# Reading a nanobody interface, swap by swap

The target, a SnoaL-like domain protein from Actinomycetes: MEDRNSVVEMYFRAWGERDSSLLRGILHPDVDVVGPLGVIRGSDEYVQALGHISSITRKIDVIKRWNDGGDVLTWFDLYHTYGDEGSPVANWVHVENGLINRVRITFDAHAVFGKE

The starting binder, a nanobody: QVQLVESGGGSVQAGGSLRLSCAASGNTSSLYFMGWFRQGPGKEREGVASILARRGATYYTDSVKGRFTISQDNAKNTIYLQMNSLKPEDTAMYFCAGMPRLRWLPLKPENYAYWGRGTQVTVSS

The site runs across two helical stretches of the target, around E45 to I56 and A109 to F113. It also takes in strand residues V33, I40 and I105, and loop residues including L37, G38, Y82 and G114 to E116. Greasy side chains mix here with charged ones and histidines, and the nanobody approaches with all three of its binding loops, CDR1, CDR2 and CDR3. Numbering is sequential along each chain and follows no antibody scheme.

Every structure and reported effect comes from a prediction of the interface, not from measurement. Each variant is built on the current lead and compared with it, beginning with the starting binder.

## 1. L52Y and A57S

Swapping L52Y and A57S together in CDR2 gives a poorer predicted binder. Both original residues sit at the edge of contact, L52 near the target's Y82 and F113, and A57 near its I56 and Y82. Each swap adds a hydroxyl beside largely greasy surface, which may be unwelcome. However, the model cannot place this variant reliably, and neither swap can be singled out.

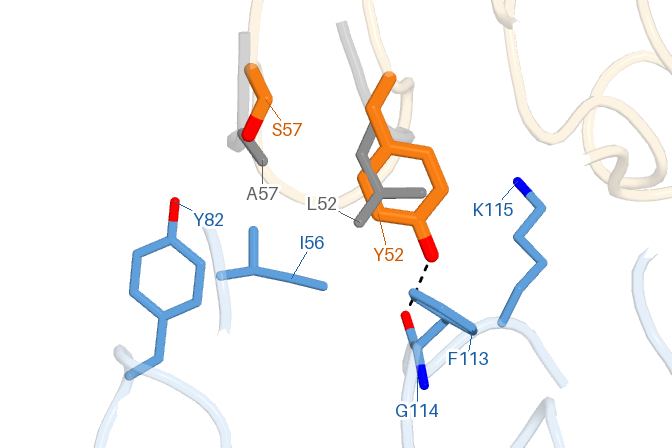
L52Y and A57S near the target's I56, Y82 and F113, with old side chains in gray, new ones in orange and target residues in blue. Dashes in these pictures mark polar contacts in a single prediction; the description keeps to bonds found in a majority of the models.

## 2. R103L

With R103L in CDR3, the variant comes out behind in the prediction. The arginine only grazes the target's L37, so leucine might seem a natural partner, yet no dependable binding arrangement emerges. That faint contact does not explain the loss.

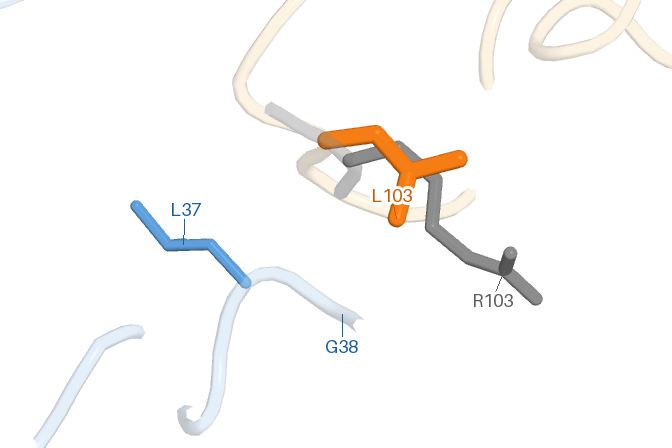
R103L beside the target's L37 and G38.

## 3. L105N

The CDR3 swap L105N underperforms in silico. Leucine lies against the target's I40, E45, Q48 and A49, where it can cover the carbon-rich parts of even the polar side chains. With asparagine, the model is unsure how the proteins meet. A shorter, polar side chain probably covers this patch less well and costs more to take out of water.

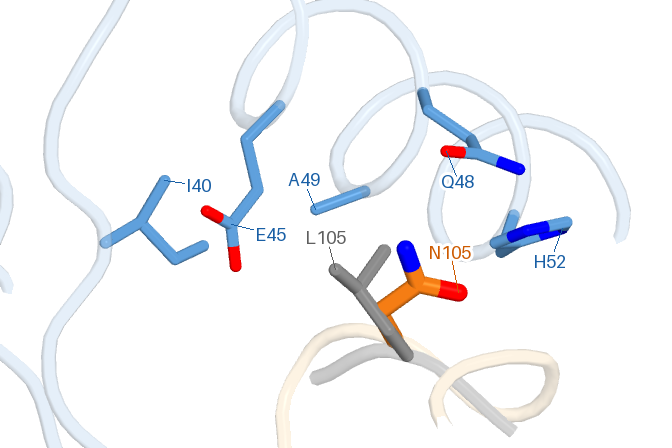
L105N among the target's I40, E45, Q48 and A49.

## 4. Y32N and L105H

This variant pairs Y32N in CDR1 with L105H in CDR3, and the modelled interface deteriorates. Y32 hydrogen-bonds to the target's H110 in the lead, while L105 covers the patch around the target's I40 and A49. Both replacements can form hydrogen bonds, but no convincing complex results. Added polarity at 105 would fit the previous outcome, though either swap could be responsible.

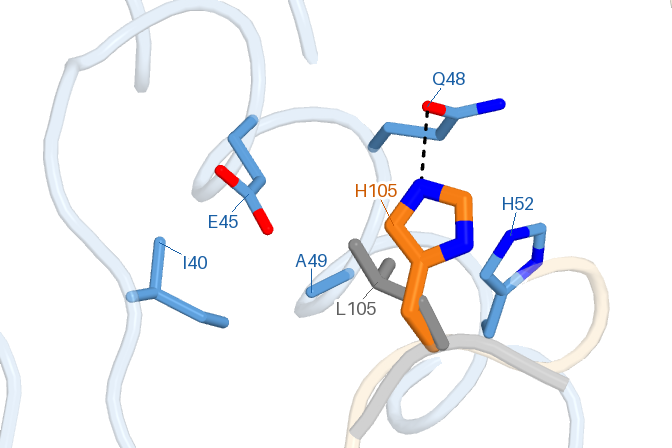
L105H with the target's I40, E45, Q48 and A49.

## 5. R54T and W104Q

Predicted binding is reduced when R54T in CDR2 joins W104Q in CDR3, and the nanobody's placement becomes uncertain. R54 rests against the target's E116. W104 reaches much more of the target, nestling among L37, G38, I40, A49, I53 and I105 and hydrogen-bonding to the backbone of L37 and G38. Losing that broad ring is the likelier problem, but this pair cannot establish it.

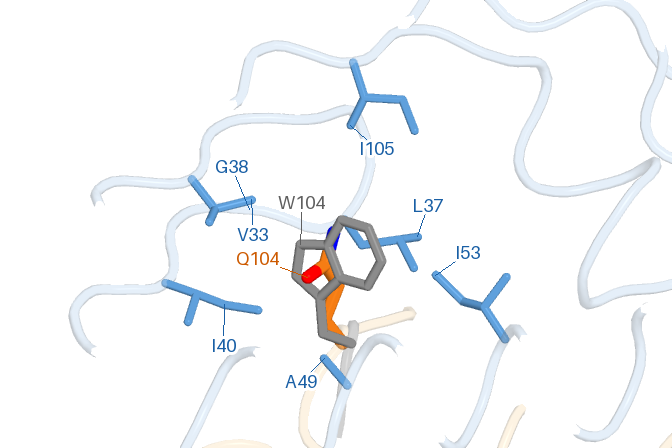
W104Q amid the target's L37, G38, I40, A49, I53 and I105.

## 6. Y32G and R103G

Y32G and R103G, in CDR1 and CDR3, together come out behind in the prediction. Glycine removes the side chain that bonds to the target's H110 and the one that brushes its L37. It may also loosen both loops. The model offers no trustworthy structure to tell these effects apart.

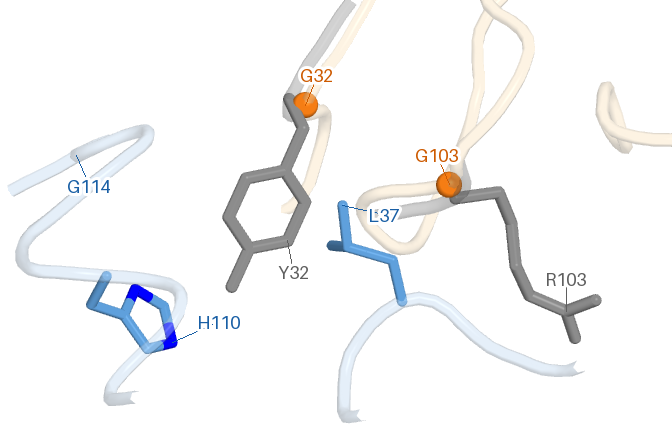
Y32G and R103G near the target's L37, H110 and G114.

## 7. Y32H

Y32H leaves predicted binding about unchanged. The tyrosine's hydrogen bond to the target's H110 gives way to histidine resting against the target's K115, and the binder's L52 settles against the target's F113. Another flat, polar ring seems able to serve here through different contacts. The lead keeps its tyrosine.

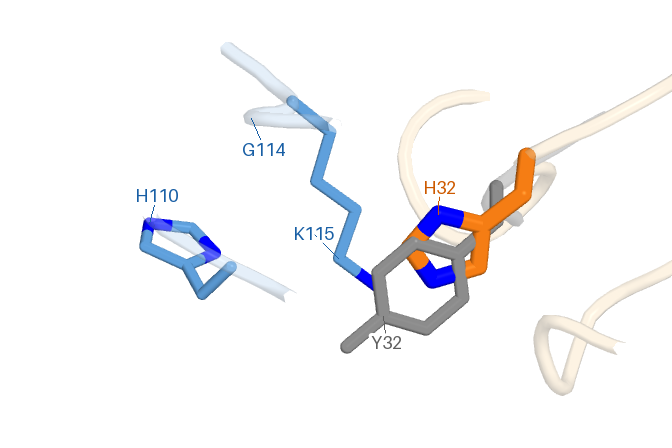
Y32H alongside the target's H110, G114 and K115.

## 8. Y32I and Y59L

Combining Y32I in CDR1 with Y59L in CDR2 yields a poorer predicted binder. The lead's two tyrosines each meet a target histidine, Y32 by hydrogen bonding to H110 and Y59 by lying against H52. Their branched replacements offer neither rings nor hydroxyls, which may be why no clear binding mode appears. Their separate contributions are unknown.

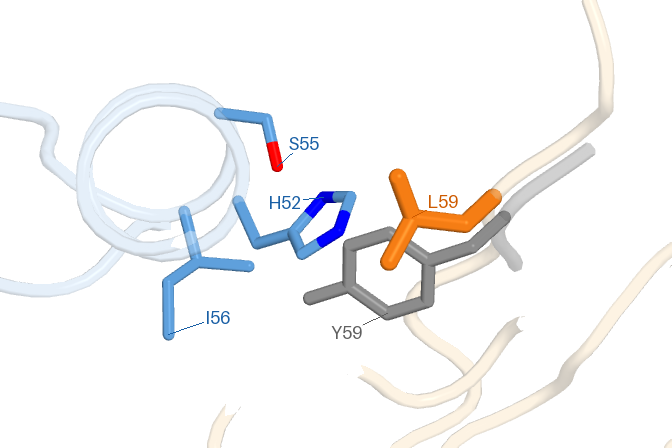
Y59L near the target's H52, S55 and I56.

## 9. Y32V

On its own, Y32V underperforms in silico. Valine's side chain cannot hydrogen-bond to the target's H110, and the modelled complex is too uncertain to show any substitute contact. Since histidine manages without that bond, the likelier requirement at 32 is the reach or flat face of a ring.

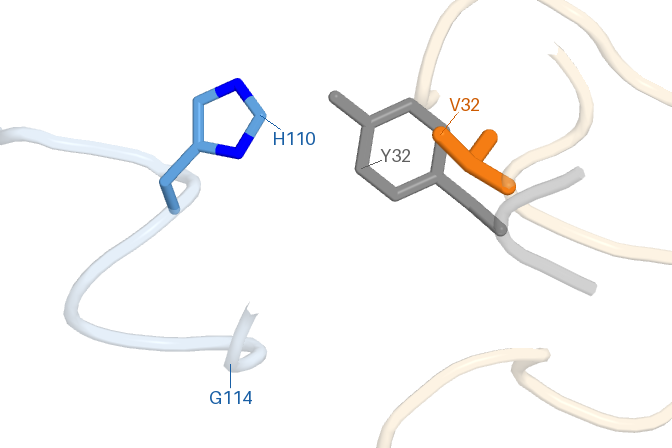
Y32V facing the target's H110 and G114.

## 10. L52W

With L52W in CDR2, the prediction stays roughly level. Where leucine skims the target's Y82 and F113, tryptophan presses against its I56 and F113, and the binder's R103 makes firmer contact with the target's L37. There appears to be room for a large ring, but the added contact brings no clear benefit, and the swap is not kept.

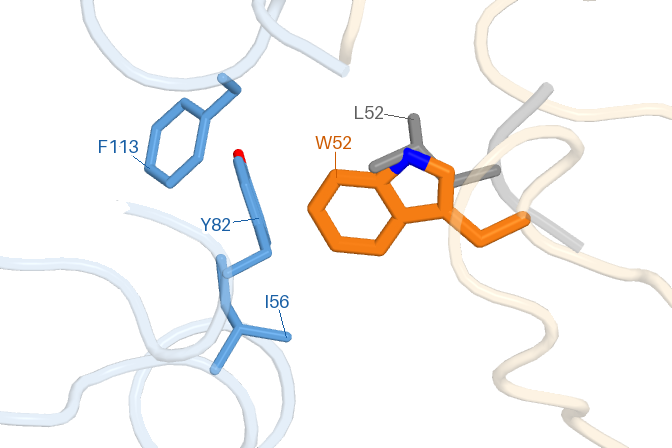
L52W among the target's I56, Y82 and F113.

## 11. R54W

The CDR2 swap R54W outperforms the current lead in silico and is carried forward. Arginine lies against the target's E116, whereas tryptophan lies against its K115. A broad ring suits lysine's long carbon chain, and the swap removes a positive charge from its vicinity.

The neighbors respond too: the binder's R55 gains hydrogen bonds to the backbone of the target's A111 and V112, and L52 closes on the target's F113. Some of the benefit may therefore come from a better-seated loop.

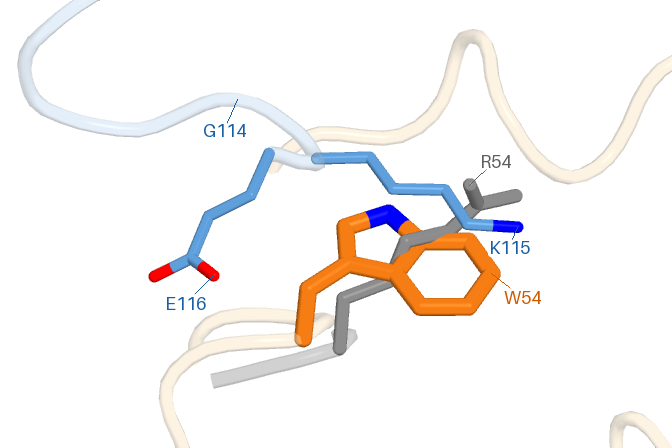
R54W beside the target's G114, K115 and E116.

## 12. A53L and L102P

With A53L in CDR2 and L102P in CDR3, the modelled interface improves greatly, and both swaps enter the lead. Alanine at 53 only just reaches the target's F113, and leucine there makes no consistent target contact. Proline at 102 meets the same target residues as the leucine it replaces, L37 and F113. The binder's Y32 also recovers the hydrogen bond to the target's H110 seen at the start.

These contacts hardly explain so large a gain. Proline may stiffen CDR3 in a useful shape, or L53 may support CDR2 from within, but neither swap is tested alone.

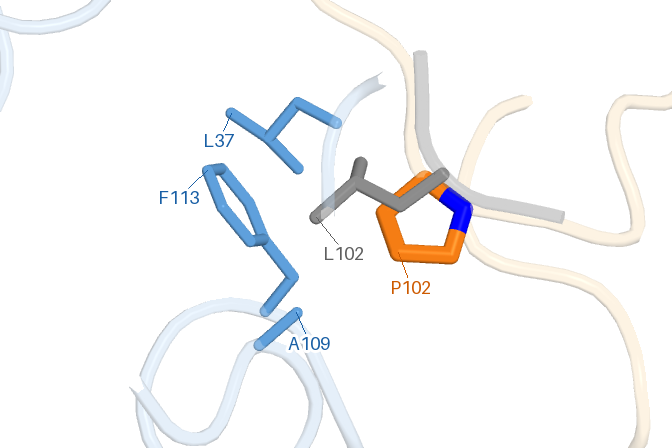
L102P with the target's L37, A109 and F113.

## 13. W104Q

W104Q, now by itself, makes a far poorer predicted binder. In this lead, the tryptophan fills a mostly hydrophobic pocket lined by the target's V33, L37, G38, I40, Y46, A49, I53 and I105, and keeps its hydrogen bonds to the backbone of L37 and G38. With glutamine, the model finds no credible fit. Glutamine can donate hydrogen bonds, but presumably lacks the bulk and greasy surface this pocket needs.

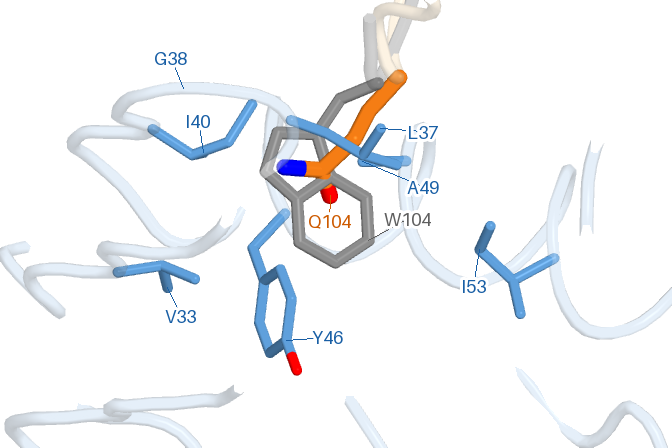
W104Q surrounded by the target's V33, L37, G38, I40, Y46, A49 and I53.

## 14. R55Y and R103W

R55Y in CDR2 and R103W in CDR3 together come out far behind in the prediction. R55 touches the target's Y82, forms a salt bridge with its E116, and hydrogen-bonds to the backbone of its A111 and G114. Tyrosine keeps the Y82 and G114 contacts and adds the target's H80 and F113, but loses the salt bridge and the A111 bond.

Meanwhile, W103 leans on the target's L37 and G38, which arginine only brushes, and the binder's Y32, P102 and W104 pick up contacts. Extra contact evidently need not help. The lost charge pair is a plausible cause, although R103L also fares poorly, so position 103 may contribute.

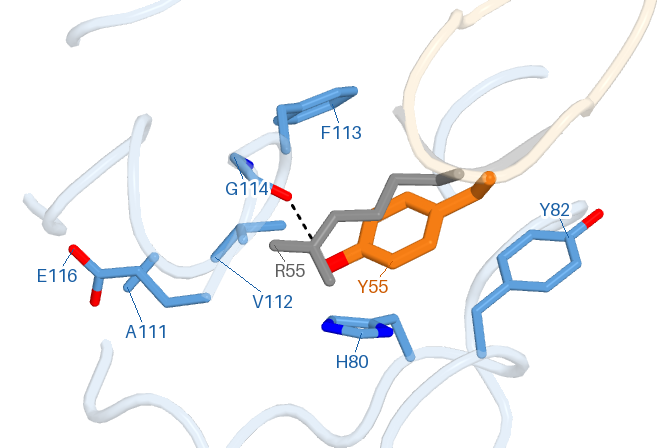
R55Y near the target's H80, Y82, A111, F113, G114 and E116.

## 15. P102D and L105H

Two CDR3 swaps, P102D and L105H, sharply reduce predicted binding. Proline sits against the target's L37 and F113, and leucine against its I40, Q48 and A49. The variant brings a charge to the first patch and a polar ring to the second, and its position on the target is left unresolved. Either mismatch could account for the drop.

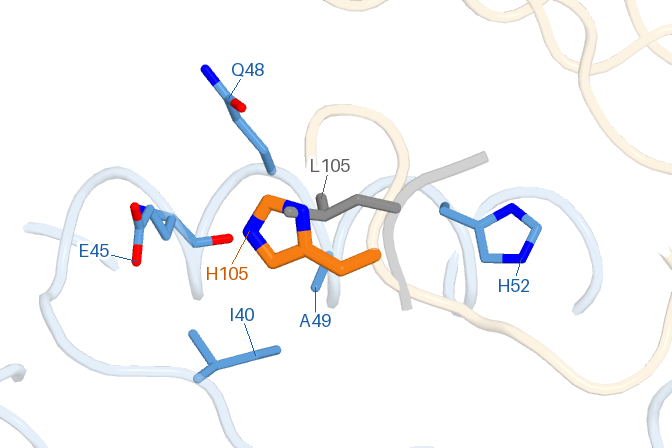
L105H beside the target's I40, Q48 and A49.

## 16. Y59W

Y59W in CDR2 gives a better predicted binder and becomes the current lead. Tyrosine lies against the target's H52. Tryptophan keeps that contact, extends to the target's I56, and hydrogen-bonds to its S55 and the backbone of H52. A larger ring with a hydrogen-bond donor seems well matched to this partly greasy, partly polar helix surface.

Elsewhere, the binder's F33 meets the target's F113, A57 meets the target's Y82, and K108 regains its starting salt bridge with the target's E45.

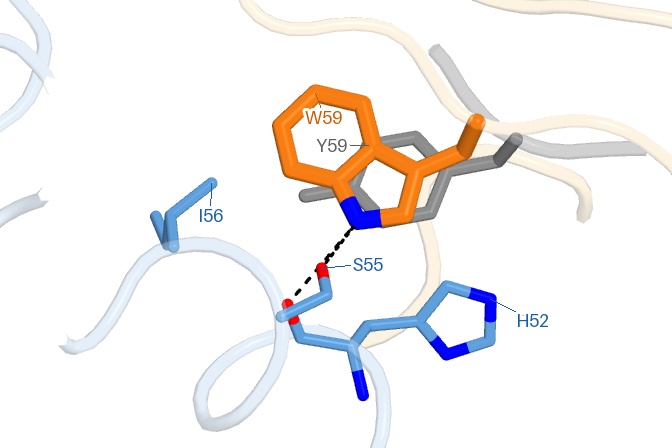
Y59W along the target's H52, S55 and I56.

## 17. P102R

After P102R in CDR3, the modelled interface deteriorates badly. Arginine keeps proline's contact with the target's F113 but leaves L37, reaching instead to A109 and the backbone of E116. The binder's Y32 loses the target's H110 and G114, and L52 loses the target's Y82.

New contacts from the binder's S29 and Y32 to the target's K115, and from R55 to the target's H110 backbone, do not compensate. A long, charged side chain seems to unsettle a spot that accommodates nonpolar leucine or proline.

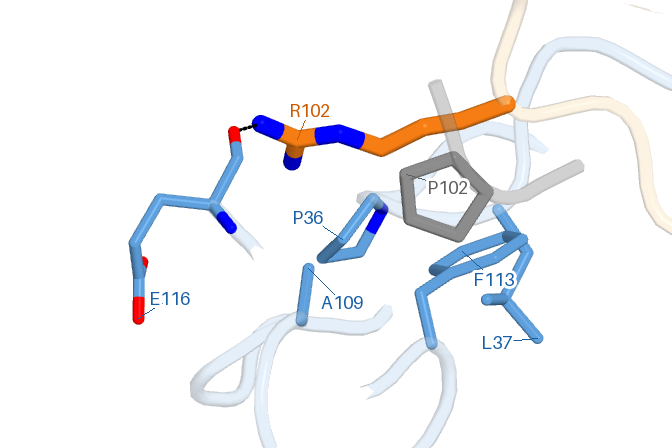
P102R near the target's L37, A109, F113 and E116.

## 18. F33K

The CDR1 swap F33K falls far behind in silico. Phenylalanine meets the target's F113, one aromatic ring against another, while the lysine variant has no well-defined placement. Putting a charge into this hydrophobic contact is probably costly, and F33 may also help support the nanobody's own loops.

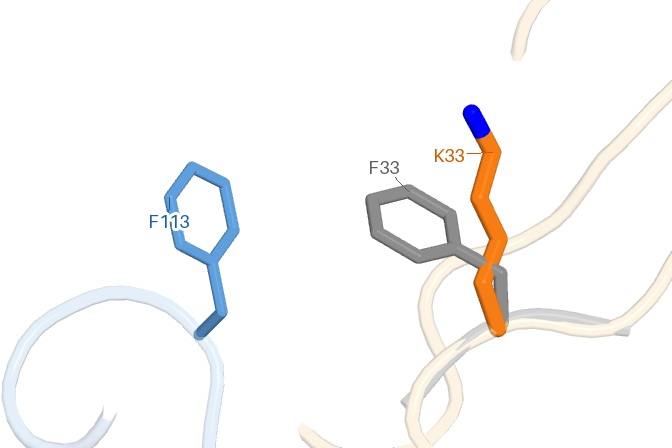
F33K beside the target's F113, with the variant overlaid on the earlier design's pose.

## What this target wants

The best design is variant 16, which carries A53L, R54W, Y59W and L102P. It is a far better predicted binder than the start, with a confidently modelled interface.

Its sequence: QVQLVESGGGSVQAGGSLRLSCAASGNTSSLYFMGWFRQGPGKEREGVASILLWRGATWYTDSVKGRFTISQDNAKNTIYLQMNSLKPEDTAMYFCAGMPRPRWLPLKPENYAYWGRGTQVTVSS

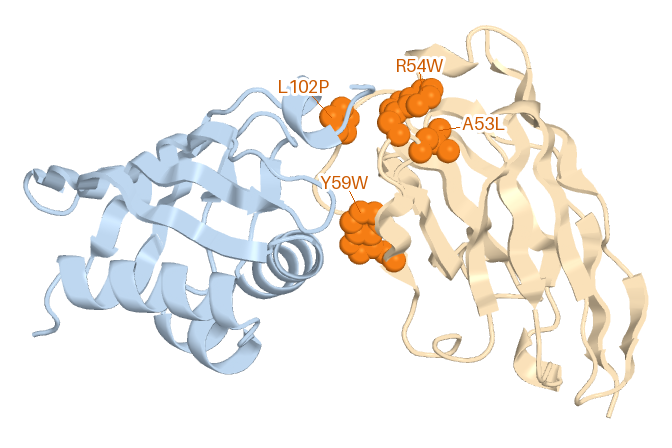
The whole final complex, with the target in pale blue, the binder in pale orange and the side chains that differ from the start as orange spheres.

The predictions favor a hydrophobic center. Binder position 104 wants tryptophan, filling the pocket by the target's L37, I40 and I53 while bonding to the target backbone. Leucine at 105 covers the neighboring helix, and F33 and P102 gather on the target's F113. Proline at 102 is favored together with leucine at 53, with the credit undivided.

Around that center, the predictions favor rings: tryptophan at 54 against the target's K115, tryptophan at 59 along its H52 to I56, and tyrosine or histidine at 32. The binder's R55 and K108 supply salt bridges to the target's E116 and E45, though neither is tested alone.

The swaps to avoid, by these predictions, put polar or charged side chains at 33, 102, 104 or 105, or a small aliphatic one at 32. Added hydrophobicity is no general recipe either: tryptophan at 52 brings no clear gain, and every variant that replaces R103 comes out behind, despite how little of the target that arginine touches.